Antibody Fv variants against a bifunctional (p)ppGpp synthetase/hydrolase

The antibody covered a largely helical surface of the bifunctional (p)ppGpp synthetase/guanosine-3',5'-bis(diphosphate) 3'-pyrophosphohydrolase, where a patch of leucines and alanines lay between arginines, close to the N-terminus. All complexes described here were modeled, and the binding outcomes drawn from them are predictions, not measurements.

Target sequence: MSTLERAIVVATRAHEGQYDKGGAAYILHPLRVMMQVSTPEQRIVAVLHDVIEDTPLTLSDLAREGFTLKILAALLALSRRDGESYEDFVVRLGCDPLARTVKMADLADNSDLSRIACPGPADLARLARYRQASAYLQALA

Starting design: VH: EVKLVESGPELKKPGETVKISCKASGFIFTFNFMNWVKQAPGKGLKWMGWIEAGHGFTTYADDFKGRFAFSLETSASTAYLQINNLKNEDTATYFCARTHPTEEPMDYWGQGTTLTVSS VL: DIVMTQAPATLSVTPGDRVSLSCRASQSVSNYLYWYQQKSHESPRLLLKYVSTLVSGIPSRFSGSGSGSDFTLTINSVEPEDVGMYYCQNSYTALATFGGGTKLEIK

Numbering runs sequentially along each chain, without an antibody numbering scheme. Binder residues are marked heavy or light, and all others belong to the target. Each variant was built on the parent, meaning the best design up to that point.

The first variant carried heavy G54V, H55Y and T58I in CDR-H2. The glycine's backbone had hydrogen-bonded to R81, and the threonine had grazed S60. The histidine had lain against L76 and R81 and bonded to the backbone of L76 and S79. The predicted grip on the target loosened greatly. Valine rested on R81 without the bond, tyrosine bonded to the R80 backbone instead, and the isoleucine backbone bonded to S60. Light L95 lost A63 and R64, so the added bulk may have shifted the antibody.

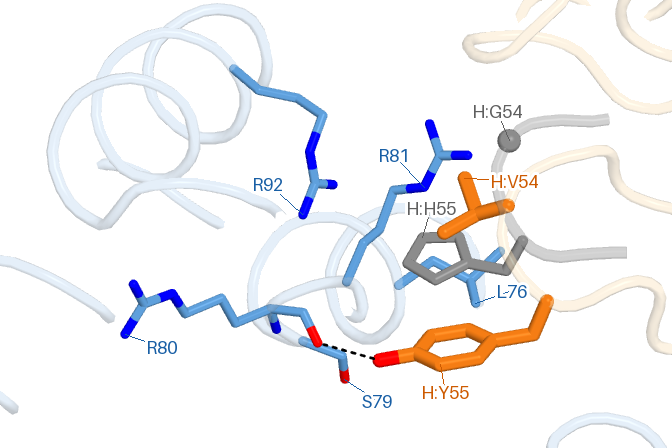
Heavy H55Y and G54V near target L76, S79, R80 and R81, with old side chains gray, new ones orange and target residues blue. In every panel, a dashed line is a polar contact in that particular model; the discussion ignores those that don't recur across predictions.

Heavy E52D and T59L were combined with light L95R. The glutamate had touched L76, the threonine had bonded to S60, and the leucine had covered A63 and R64. This binder was expected to bind far less avidly than the parent. The model gave no reliable complex from which to read contacts. An arginine facing R64 could have been repelled, though the other swaps may also have mattered.

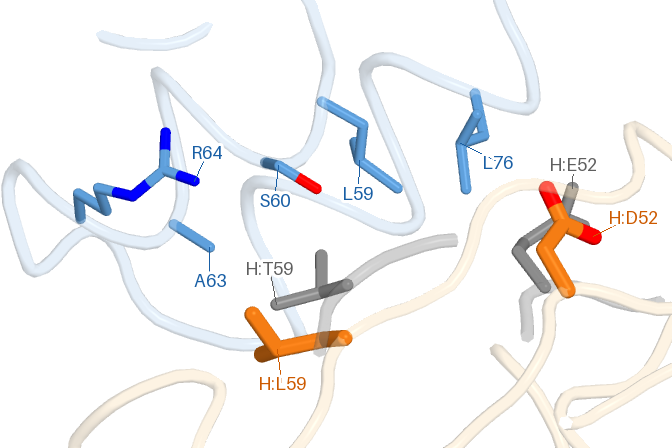
Heavy T59L and E52D with target L59, S60, A63, R64 and L76.

Heavy F31N and P101Y replaced a CDR-H1 phenylalanine that lay on R92 and a CDR-H3 proline that met L69 and A73. Swapped into the parent, the pair boosted predicted binding, and both were carried forward. Asparagine hydrogen-bonded to R81 and tyrosine covered A73 and L76, although light Y32 left M1. An acceptor for the arginine and a broad ring on the nonpolar helix were both plausible gains.

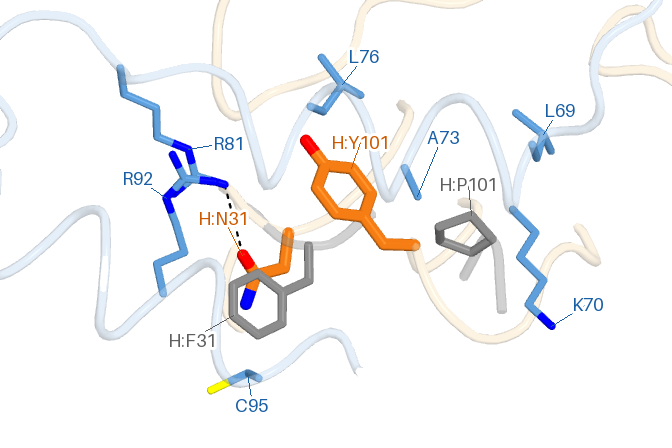
Heavy P101Y and F31N with target L69, A73, L76, R81 and R92.

Heavy H55Y was next tried with light S30D, Y92E and L95F. The histidine had contacted L76, S79 and R81, while the serine had no stable partner. The light tyrosine had rested on M1 and the leucine on A63 and R64. In the computations, this set weakened binding sharply. The new residues kept similar neighbors, and glutamate bonded to the M1 backbone. However, heavy H55Y gave up the L76 backbone bond, heavy F33 lost L76, heavy Y60 lost its bond to R64 and light A94 lost L72. A slightly displaced fit seemed possible.

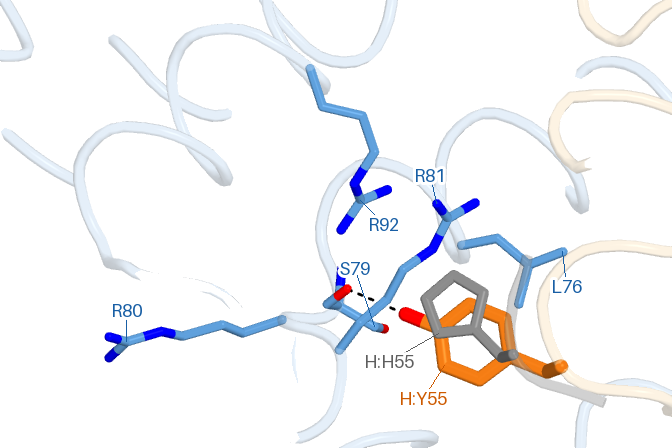
Heavy H55Y with target L76, S79, R80 and R81.

Heavy F33S, E52Y, T59R and Y101S changed residues that had touched, respectively, L69 and L76, L76 alone, S60, and A73 and L76. Had they been adopted, the target would have been held much more weakly, according to the prediction. No dependable binding arrangement emerged. Replacing both rings with serine probably stripped cover from the hydrophobic patch.

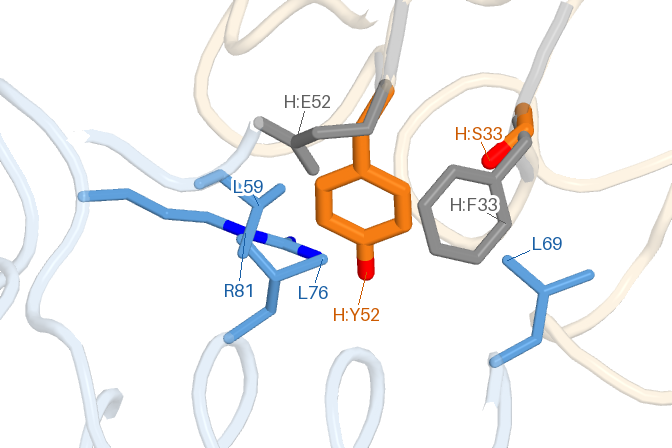
Heavy E52Y and F33S, overlaid on the parent's pose, with target L59, L69, L76 and R81.

Heavy F57Y and T58N came with light S30Y and Y92E. The phenylalanine had sat against I52, L59 and L76, and the threonine had skimmed S60. The serine had lacked a steady contact, and the tyrosine had lain on M1. The modeled grip tightened, and this variant became the parent. Heavy Y57 kept the ring's contacts, heavy N58 still only brushed S60, and heavy T59 regained a bond to S60. Light Y30 and Y32 now met M1, while light E92 bonded to its backbone. Fuller enclosure of the N-terminal methionine may have helped, though no swap was tested alone.

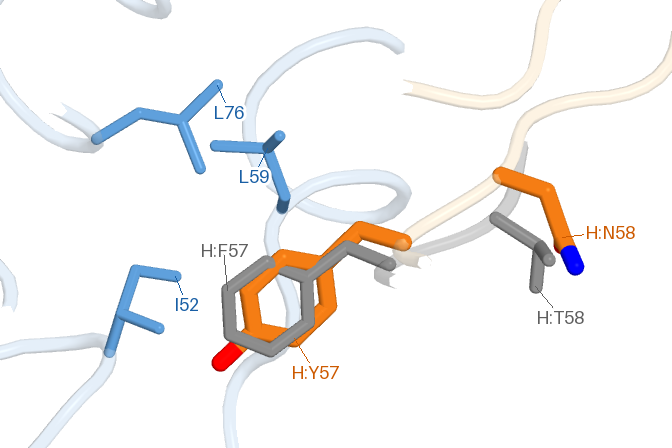
Heavy F57Y and T58N with target I52, L59 and L76.

Heavy F33Y and Y101L, with light E92D and A94E, altered both chains. The heavy rings had together covered L69, A73 and L76, and the glutamate had held M1. The alanine had nestled among A63, L69 and L72, with a backbone bond to F67. The variant was predicted to bind far less avidly than the parent. Its placement was too uncertain to assign contacts. A charged side chain in the alanine's tight, nonpolar site was one likely cost.

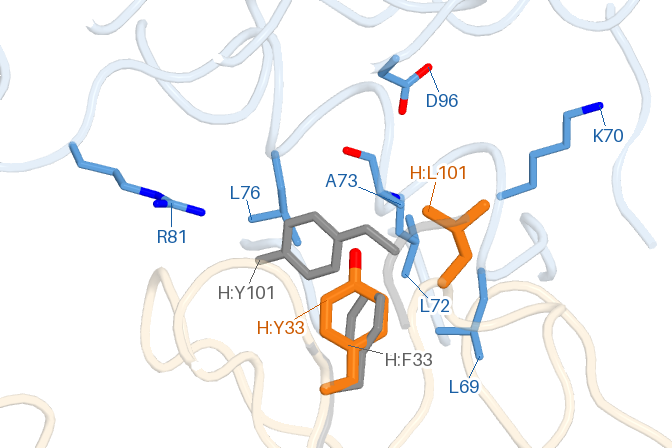
Heavy F33Y and Y101L, overlaid on the parent's pose, with target L69, L72, A73 and L76.

Heavy Y57L and T59N replaced the ring on I52, L59 and L76 and the threonine bonded to S60. Introduced into the parent, they severely impaired predicted binding. Asparagine preserved the S60 bond, but leucine reached only L59. The loss of aromatic reach across the patch was the more visible explanation.

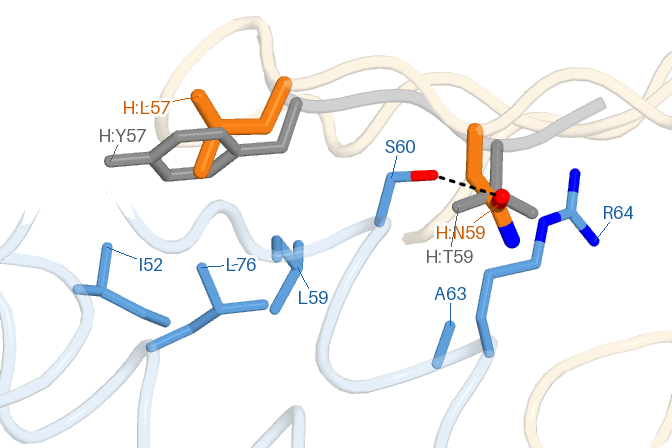
Heavy Y57L and T59N with target I52, L59, S60 and L76.

Heavy F33Y and G54A were paired with light Y30Q. The phenylalanine had spanned L69, A73 and L76, the glycine had brushed R81, and the tyrosine had rested on M1. The calculations predicted much weaker binding. Heavy Y33 kept L69 and bonded to the A73 backbone but lost L76. Alanine only grazed R81, glutamine scarcely reached M1, and heavy H55 let go of S79 and R81. The new hydrogen bond apparently did not repay the lost packing.

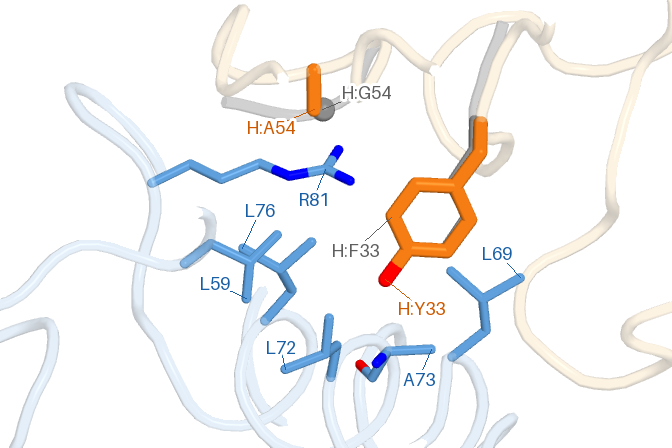
Heavy F33Y and G54A with target L69, A73, L76 and R81.

Another variant joined heavy T30Y and E103Y to light Y30F and T93L. Heavy T30 had bonded to R81 through both backbone and side chain, and heavy E103 had no lasting contact. The light residues had touched M1 and G66, respectively. With these adopted, the target was expected to be held far more weakly. The model did not settle on a trustworthy complex, leaving the cause open. Losing the threonine's bond to R81 or crowding G66 could have contributed.

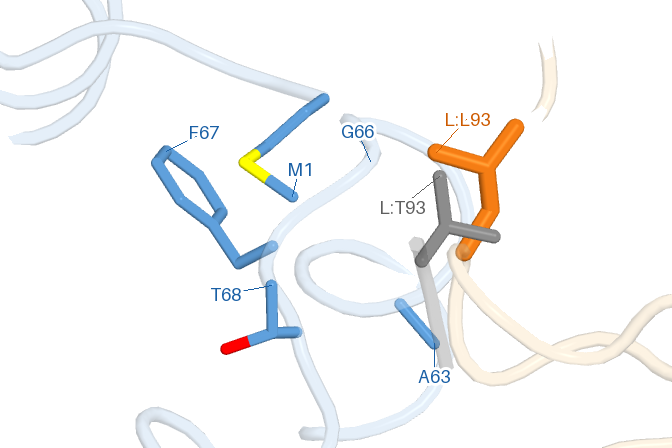
Light T93L with target M1, A63, G66, F67 and T68.

Heavy F33V and light T93D changed the ring over L69, A73 and L76 and the threonine against G66. The computed grip loosened drastically. No convincing arrangement was found, but valine was probably too short to fill the ring's place, and aspartate put a charge beside the target's backbone.

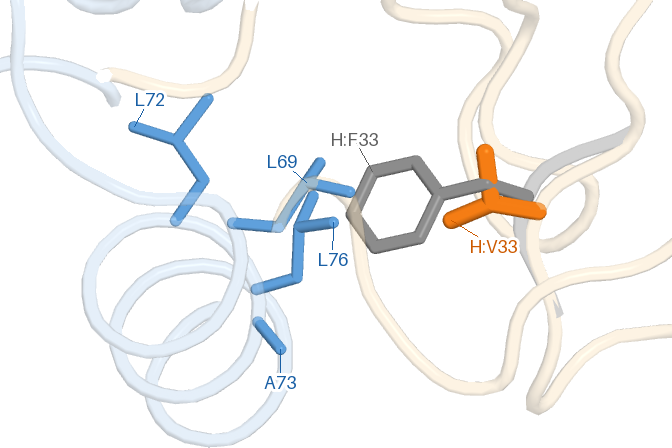
Heavy F33V, overlaid on the parent's pose, with target L69, L72, A73 and L76.

Heavy H55F and T59V were tried with light L95F. The histidine had met L76, S79 and R81, bonding to the S79 backbone. The threonine had bonded to S60, and the leucine had covered A63 and R64. This binder was expected to bind more avidly than the parent, and it took the parent's place. Heavy F55 spread over L76, S79, R80 and R81, while heavy V59 and light F95 kept their predecessors' neighbors. The side-chain hydrogen bonds vanished, but the heavy N58 backbone bonded to S60, and heavy K65 moved away from the like-charged R64. Nonpolar packing seemed to suffice at these sites. Light L95F had also appeared in a poorer variant, so its own contribution remained unclear.

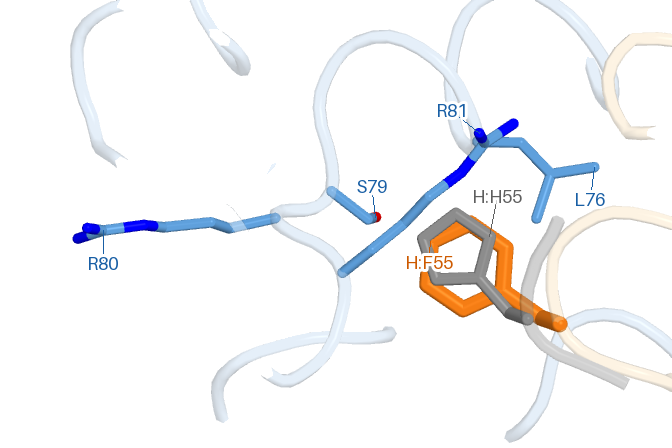
Heavy H55F with target L76, S79, R80 and R81.

Heavy T30S, N58Y, Y101N and T102M replaced residues that had, respectively, bonded to R81, bonded to S60 through the backbone, covered A73 and L76, and touched D96. Placed in the parent, they greatly impaired predicted binding. The complex could not be modeled with confidence. Removing the heavy Y101 ring from the nonpolar helix was a plausible cause, though never an isolated one.

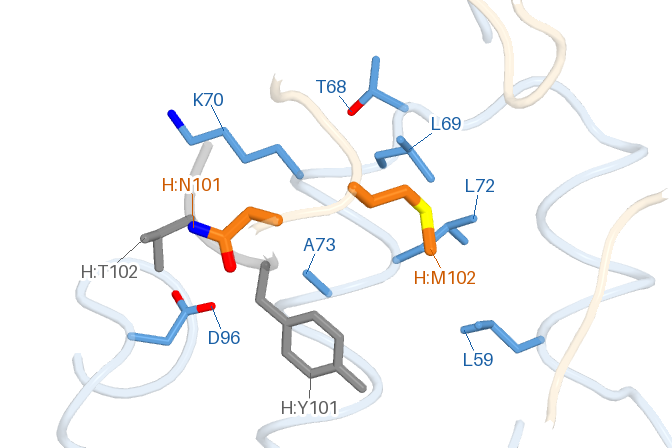
Heavy T102M and Y101N, overlaid on the parent's pose, with target L69, K70, A73 and D96.

Heavy F55L, Y57F and E104D were combined with light F95K. Heavy F55 had covered L76 and S79 through R81, and heavy Y57 had covered T58, L59 and L76. The glutamate had grazed L69 and K70, and light F95 had rested on A63 and R64. The computations predicted a steep fall in binding. Heavy F57 retained its contacts and added I52, while aspartate only brushed K70. Leucine made just glancing contact with L76 and R81, and lysine found no stable partner. Lost packing at heavy 55 and light 95 was the likely reason, perhaps compounded by repulsion from R64.

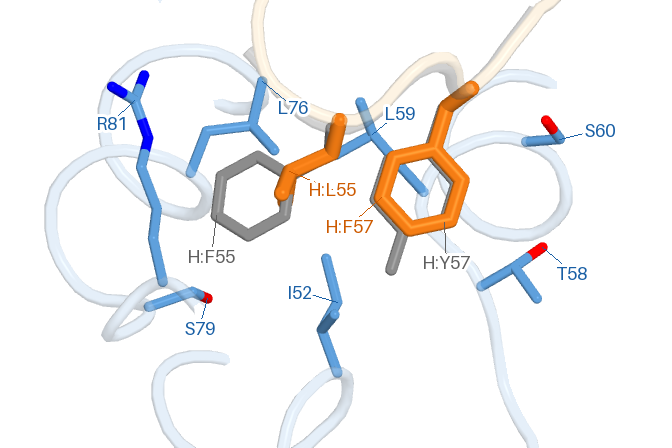
Heavy Y57F and F55L with target I52, L59, L76, S79 and R81.

The best design carried heavy F31N, H55F, F57Y, T58N, T59V and P101Y, and light S30Y, Y92E and L95F. It was predicted to bind far better than the start, with a confidently modeled interface.

Final design: VH: EVKLVESGPELKKPGETVKISCKASGFIFTNNFMNWVKQAPGKGLKWMGWIEAGFGYNVYADDFKGRFAFSLETSASTAYLQINNLKNEDTATYFCARTHYTEEPMDYWGQGTTLTVSS VL: DIVMTQAPATLSVTPGDRVSLSCRASQSVYNYLYWYQQKSHESPRLLLKYVSTLVSGIPSRFSGSGSGSDFTLTINSVEPEDVGMYYCQNSETAFATFGGGTKLEIK

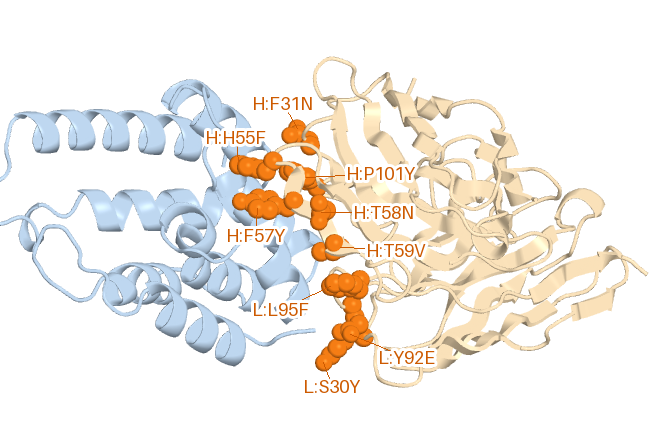
The whole final complex, with the target pale blue, the binder pale orange and side chains that differ from the start as orange spheres.

The predictions favored aromatic cover of target L59, L69, A73 and L76, supplied by heavy F33, W50, Y57 and Y101, with heavy F55 continuing onto the S79 to R81 loop. Around that core, they favored small hydrogen-bonding residues at heavy 30 and 31 for R81, a compact valine at heavy 59, a small light A94, and a nonpolar residue at light 95. Light Y30, Y32 and E92 enclosed M1. Because swaps always came in groups, the features to avoid were also inferences: shrinking the core rings, tyrosine at heavy 33 or 55, acidic residues at light 93 or 94, and positive charge facing R64.